The binder covered a surface of the DUF1990 family protein from Canibacter zhoujuaniae made of loops near the N terminus, short helical stretches and an adjoining patch of strand. It was a 70-residue minibinder with two helices and three strands. All structures and binding effects described here came from computation rather than measurement.

Target sequence: MSGVEQAARRDSFQPARLSYIEVGVSQAPDLLQFPPNDAVPFFEQVQIGLGVDRFNSALEQLMTWEAHRAAGYVVTEESAGESPSVRDGEAVYSAQGESFLRRGARVLLTPDDNNSARRFEVVRVLEGAQLEQLEQERQVVERGGMILGTADEGDTTGEVALSVELREDETVWALTRGFWHVHATGFLGLGKQQTADRATTALKRVLKTLQPTGE

Starting binder: SIAELEREAKEAIRAIAEEFGVDLAQLYVNVWVDGEYSVFLSERGGKRKTSLSAKTKEDFLEAVREFFAQ

Backbone model:
Amino acid sequence: MSGVEQAARRDSFQPARLSYIEVGVSQAPDLLQFPPNDAVPFFEQVQIGLGVDRFNSALEQLMTWEAHRAAGYVVTEESAGESPSVRDGEAVYSAQGESFLRRGARVLLTPDDNNSARRFEVVRVLEGAQLEQLEQERQVVERGGMILGTADEGDTTGEVALSVELREDETVWALTRGFWHVHATGFLGLGKQQTADRATTALKRVLKTLQPTGE
Amino acid sequence: SIAELEREAKEAIRAIAEEFGVDLAQLYVNVWVDGEYSVFLSERGGKRKTSLSAKTKEDFLEAVREFFAQ
């Protein structure tokens, strides 16, 4: 790769790779105070257990799309992303032998209700403890996840980070952070904030699948 | 630290913008764990906006310079 990438512009005449331009901004430390213009920011977290084994299990569920499938999505991989030179040790697999998602993968997420399927690209894989300002404030020891960008035209477009983290007190958390541009308040009369909140609620359902079930 | 690298990159981009007479409205820089740099930036008045990334700081700042030169 030449080492330089320019994000696709929003374009009504040709398919863009991403349907928003603020690539990487889901990770801005001040996102909630200073979101992209006209965007609705969000941040949600839920405790999903304790200990490194819970963290590893939840990370596998997240990075193999199993959390999404458990939330009722049919996950259709349209592109696995570029595999520039996969060697032994570069690919990551679950205990069941499923490969982890990669940067550049494109998926169609089809919900099990009457809502429309949505297309996403994996903008980044989040790996390791990066000790960023926000992660230091939460005392994060280990972190993993991904950043999804919308890749279609829909009622909402934007960027969504989904992650799991192990903290110094041994609690394990699932998190989502990002922003929505709202393009249609629609025939239903929903406001911008309410439309964004519904989209965020769908993400929370994914996070909640990472909680242990009964046993 | 990653925060220091991000701060340094922001200052470098502001210096380049000043060199080209570009008035920035938004500037968000990330330095990723793998060493890659990325930015979203926009010009005041909504004239131009872009996201750029590169695997080294040198290539990254050159991409920013090339964008402002357009």

Each variant was made from the best design so far, the incumbent, and compared with it. All changes were in the binder.

## Variant 1: F40I

F40I was predicted to bind far more weakly. In the second strand, F40 had rested against target I21, E22 and V25, whereas the variant could not be placed reliably. Isoleucine is also hydrophobic, but probably could not span this patch as the flat ring did.

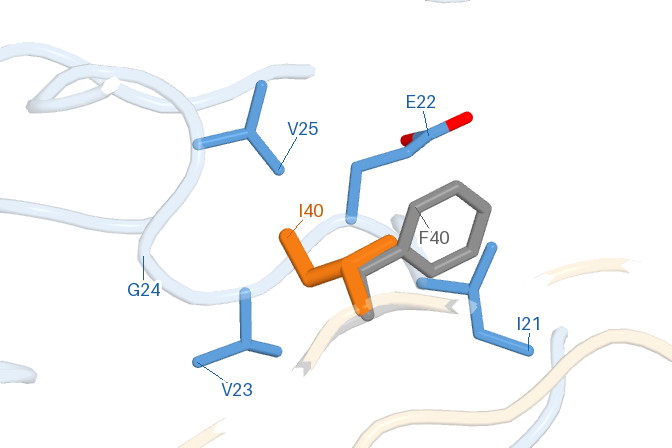
F40I (old side chain gray, new orange) is overlaid on the earlier pose beside target residues I21 to V25 (blue). Throughout, dashed lines are the polar contacts of just the one model drawn; some don't hold up in repeat predictions, and the text doesn't count them.

## Variant 2: V33A

Predicted binding was essentially unchanged by V33A, so the starting design remained the incumbent. Alanine in this loop lay against target Q130 as valine had, and binder W32 gained contact with target G24. Valine's extra methyl groups apparently added little.

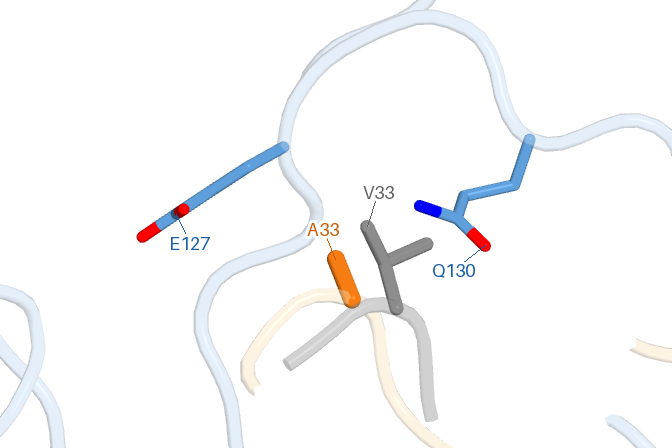
V33A is shown with target E127 and Q130.

## Variant 3: S53P

With S53P, predicted binding was much worse. S53, in the third strand, had shared a main-chain hydrogen bond with target E5, and the variant had no dependable pose. Proline lacks an amide hydrogen and restricts the backbone, either of which could have disrupted that pairing.

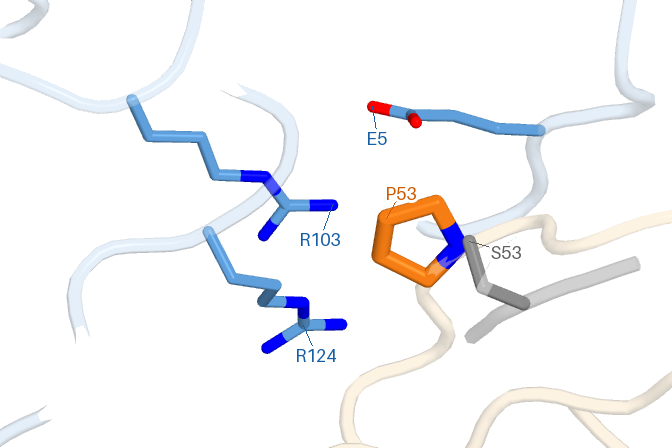
S53P is overlaid on the earlier pose near target E5, R103 and R124.

## Variant 4: A54P

A54P was predicted to bind far worse. A54 had only grazed target G3, yet no reliable pose emerged with proline. So slight a contact hardly explained the loss; proline may instead have distorted the third strand next to S53.

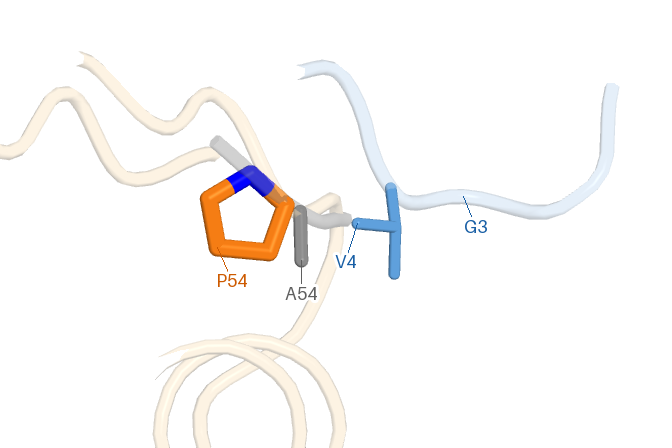
A54P is overlaid on the earlier pose beside target G3 and V4.

## Variant 5: S53A

The S53A variant was predicted to bind more weakly. The binder shifted, and position 53 exchanged its bond to target E5 for glancing contact with target R10 and S12. Binder S51 lost its hydrogen bond to the target V23 backbone and settled against target I21. Alanine can make the same main-chain bonds as serine, so the hydroxyl, missing from proline too, may have helped position the strand.

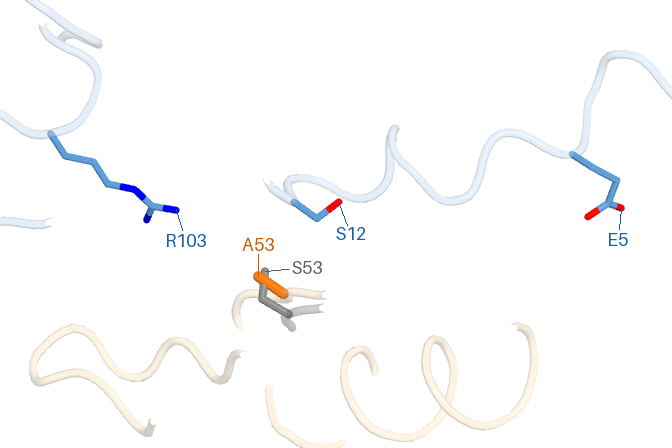
S53A is shown with target E5, S12 and R103.

## Variant 6: N30D

Predicted binding fell sharply with N30D. N30, in the first strand, had hydrogen-bonded to the backbone of target G24, while the variant's placement was uncertain. Aspartate has a similar shape but is charged and lacks the amide hydrogens, suggesting that this site needed a neutral donor.

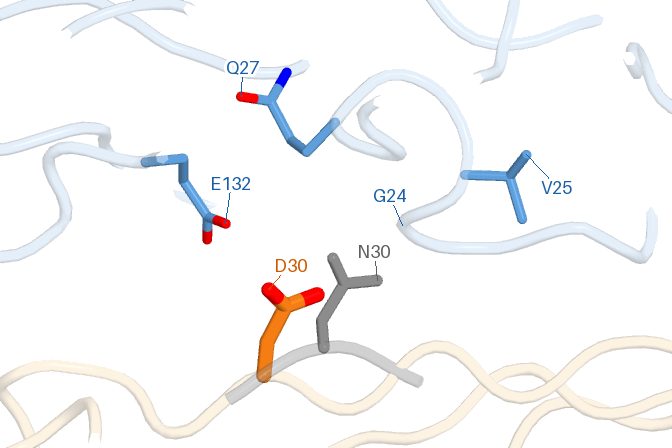
N30D is shown with target G24, V25, Q27 and E132.

## Variant 7: E36K

E36K was predicted to bind much more weakly. From the second strand, E36 had formed salt bridges with target R103 and R124 and lain against the latter. Lysine yielded no trustworthy pose, probably because it replaced attraction to the arginines with repulsion.

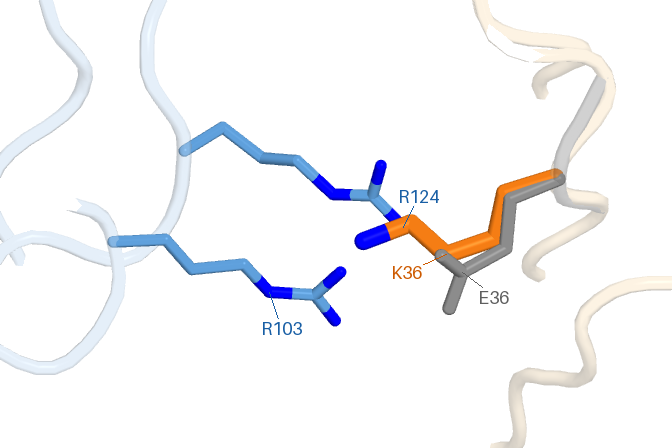
E36K is overlaid on the earlier pose beside target R103 and R124.

## Variant 8: N30G

N30G gave a variant predicted to bind worse. Glycine made no persistent target contact in place of the bond to G24, the binder moved, and binder D34 lost its salt bridge to target R124. Together with N30D, this suggested that the asparagine amide helped hold the binder in register.

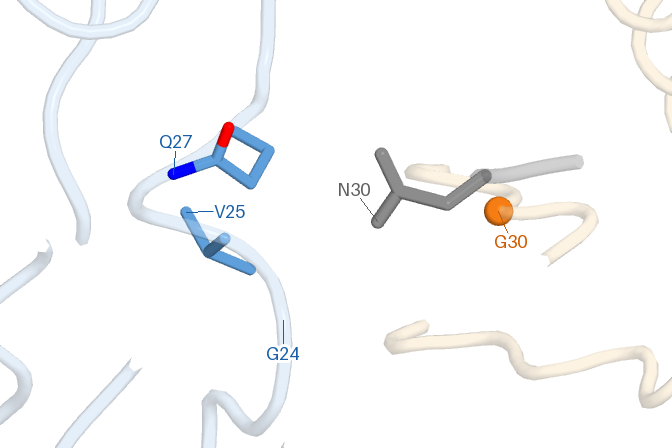
N30G is shown with target G24, V25 and Q27.

## Variant 9: I2L

I2L was predicted to bind more tightly and became the incumbent. At the start of the first helix, isoleucine had leaned on target E132, whereas leucine only brushed target Q130. These contacts did not explain the gain, although leucine generally suits a helix better than β-branched isoleucine.

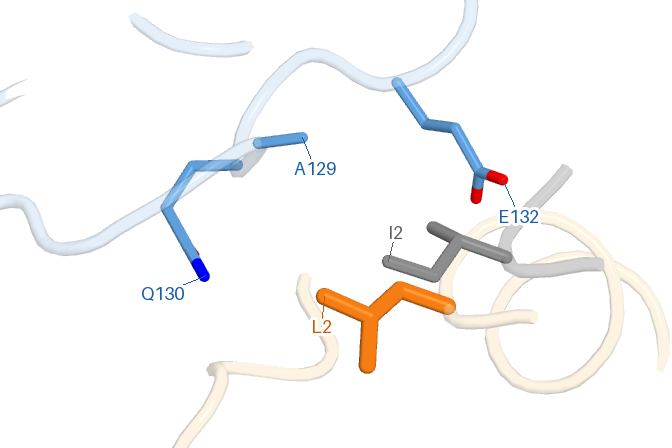
I2L is shown with target A129, Q130 and E132.

## Variant 10: Q70I

Adding Q70I to the I2L incumbent left predicted binding about the same, and the change was not kept. Neither glutamine nor isoleucine at the C terminus made lasting contact with the target, which probably explained the indifference to polarity.

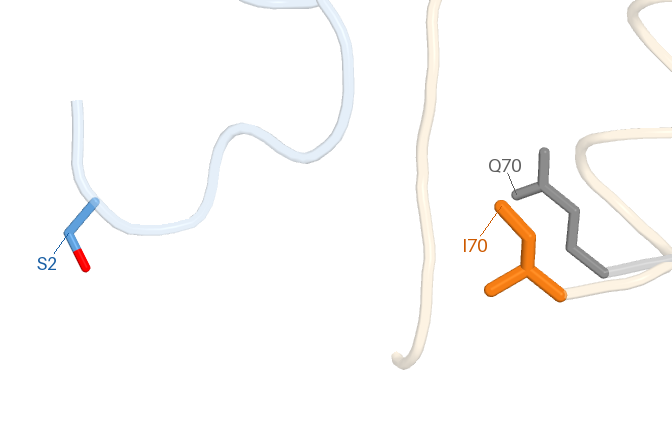
Q70I is shown with target S2.

## Variant 11: E36Q

The E36Q variant was predicted to bind far worse. Glutamine kept the length of glutamate but could not form its salt bridges with target R103 and R124, and no reliable pose was found. Since neutralizing and reversing the charge both gave large predicted losses, the negative charge itself appeared to matter.

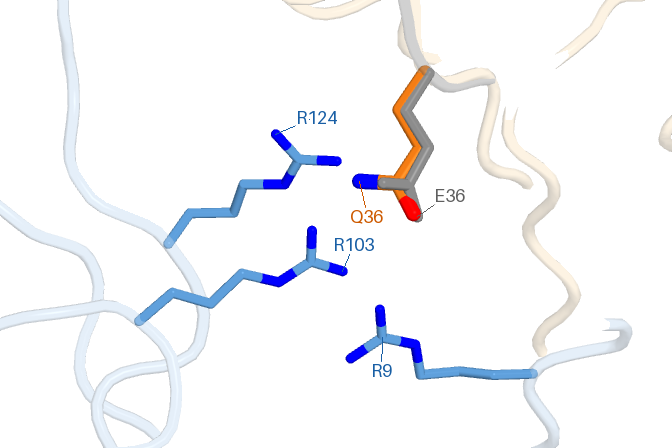
E36Q is overlaid on the earlier pose near target R9, R103 and R124.

## Variant 12: E6Q

With E6Q, the binder was predicted to bind far more tightly, and this variant, which retained I2L, became the incumbent. E6, in the first helix, had made no stable target contact, while Q6 lightly touched target P29 and Q130. Binder Q26 now lay against target N37 and hydrogen-bonded to its backbone, and binder Y28 gained a bond to the target P35 backbone. Binder E36 no longer rested on target R124 but kept its salt bridges. Because E6 had been close to target E132 in the starting design, removing its charge may have eased repulsion and let the first strand seat better.

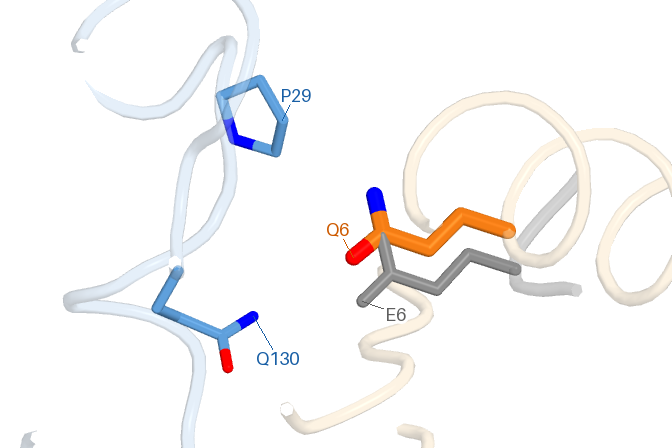
E6Q is shown with target P29 and Q130.

## Variant 13: A69E

A69E made no appreciable difference to predicted binding and was not carried forward. At the end of the second helix, neither alanine nor glutamate engaged the target consistently, so the added charge probably lay too far away to matter.

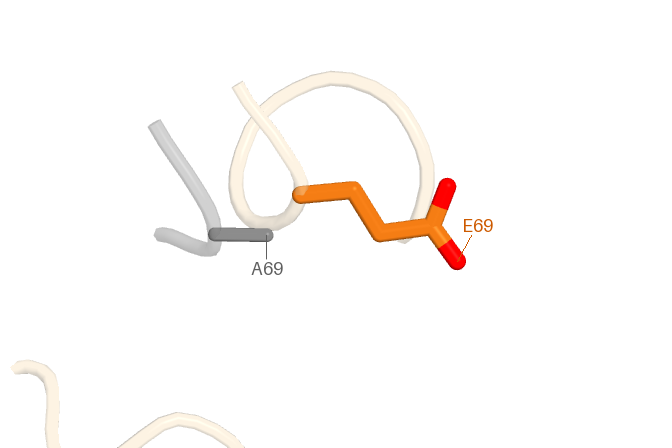
A69E is shown with no target residue close enough to be drawn.

## Variant 14: K10V

The binder was predicted to bind more weakly with K10V. In the first helix, K10 had just reached target D30, whereas valine had no regular contact. Binder L2 lost a main-chain hydrogen bond to target E132, and binder Q26 left target N37 to bond with the target P35 backbone. Lysine may have offered a useful attraction to D30, though valine's poorer fit to a helix could also have contributed.

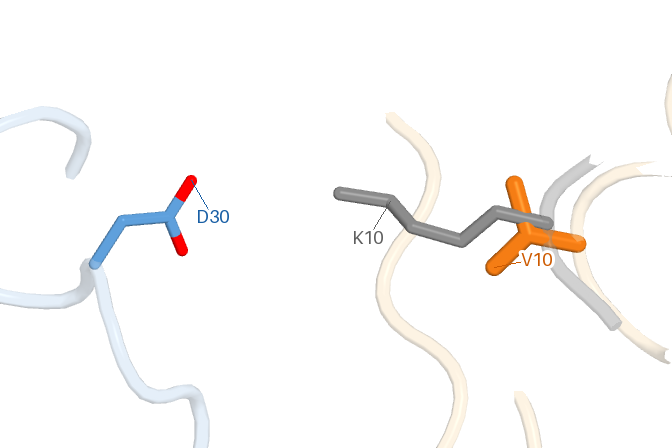
K10V is shown with target D30.

## Variant 15: Q26M

Q26M was predicted to bind much worse. Q26, in the first strand, had lain against target N37 and bonded to its backbone, but methionine merely skimmed target F34. Binder Y28 lost its bonds to the target F34 and P35 backbone, instead contacting target G24 and Q27 and bonding to the Q27 backbone. Binder L2 also lost its bond to target E132. The glutamine amide, which methionine lacks, probably secured this edge of the interface.

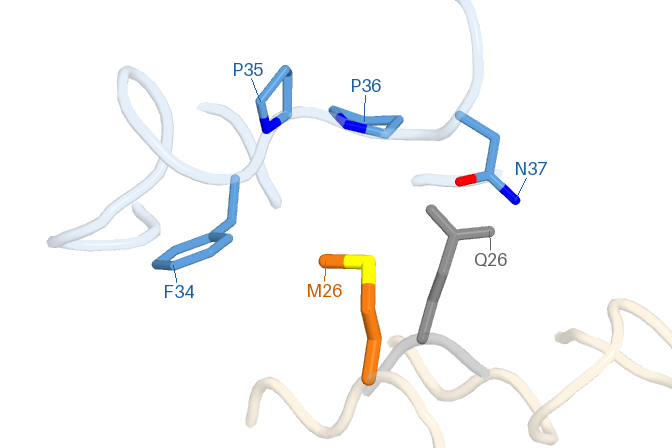
Q26M is shown with target F34, P35, P36 and N37.

## Final design

The best design was variant 12, carrying I2L+E6Q. It was predicted to bind far better than the starting design, and its interface was modelled with confidence.

Final binder: SLAELQREAKEAIRAIAEEFGVDLAQLYVNVWVDGEYSVFLSERGGKRKTSLSAKTKEDFLEAVREFFAQ

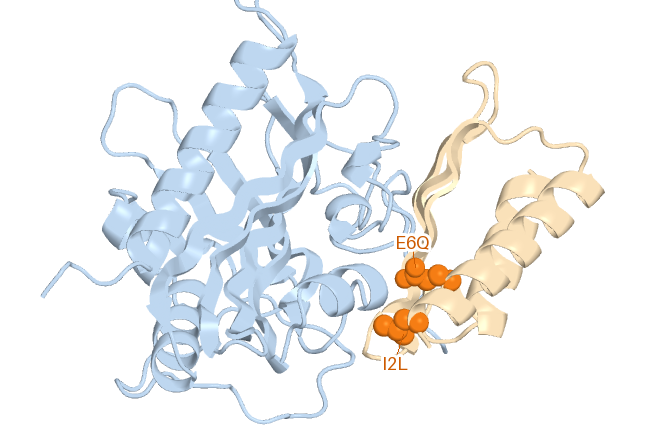
The final complex is shown with the target pale blue, the binder pale orange and the I2L+E6Q side chains as orange spheres.

The predictions favored polar groups that matched the target's exposed backbone: amides at binder positions 26 and 30, facing target N37 and G24, and serine at 53, in the strand paired with target E5. They also favored an aromatic ring at 40, over target I21, E22 and V25, and a negative charge at 36, against target R103 and R124. In the first helix, leucine at 2, neutral glutamine at 6 and lysine at 10 were preferred. Binder Y28, W32, D34 and S51 also carried the modelled interface but were never varied.

The changes tried at 33, 69 and 70 were tolerated. The predictions argued against proline at 53 or 54, an acidic residue at 6 or 30, loss of the charge at 36, and replacement of the polar side chains at 10, 26, 30 or 53 with nonpolar ones.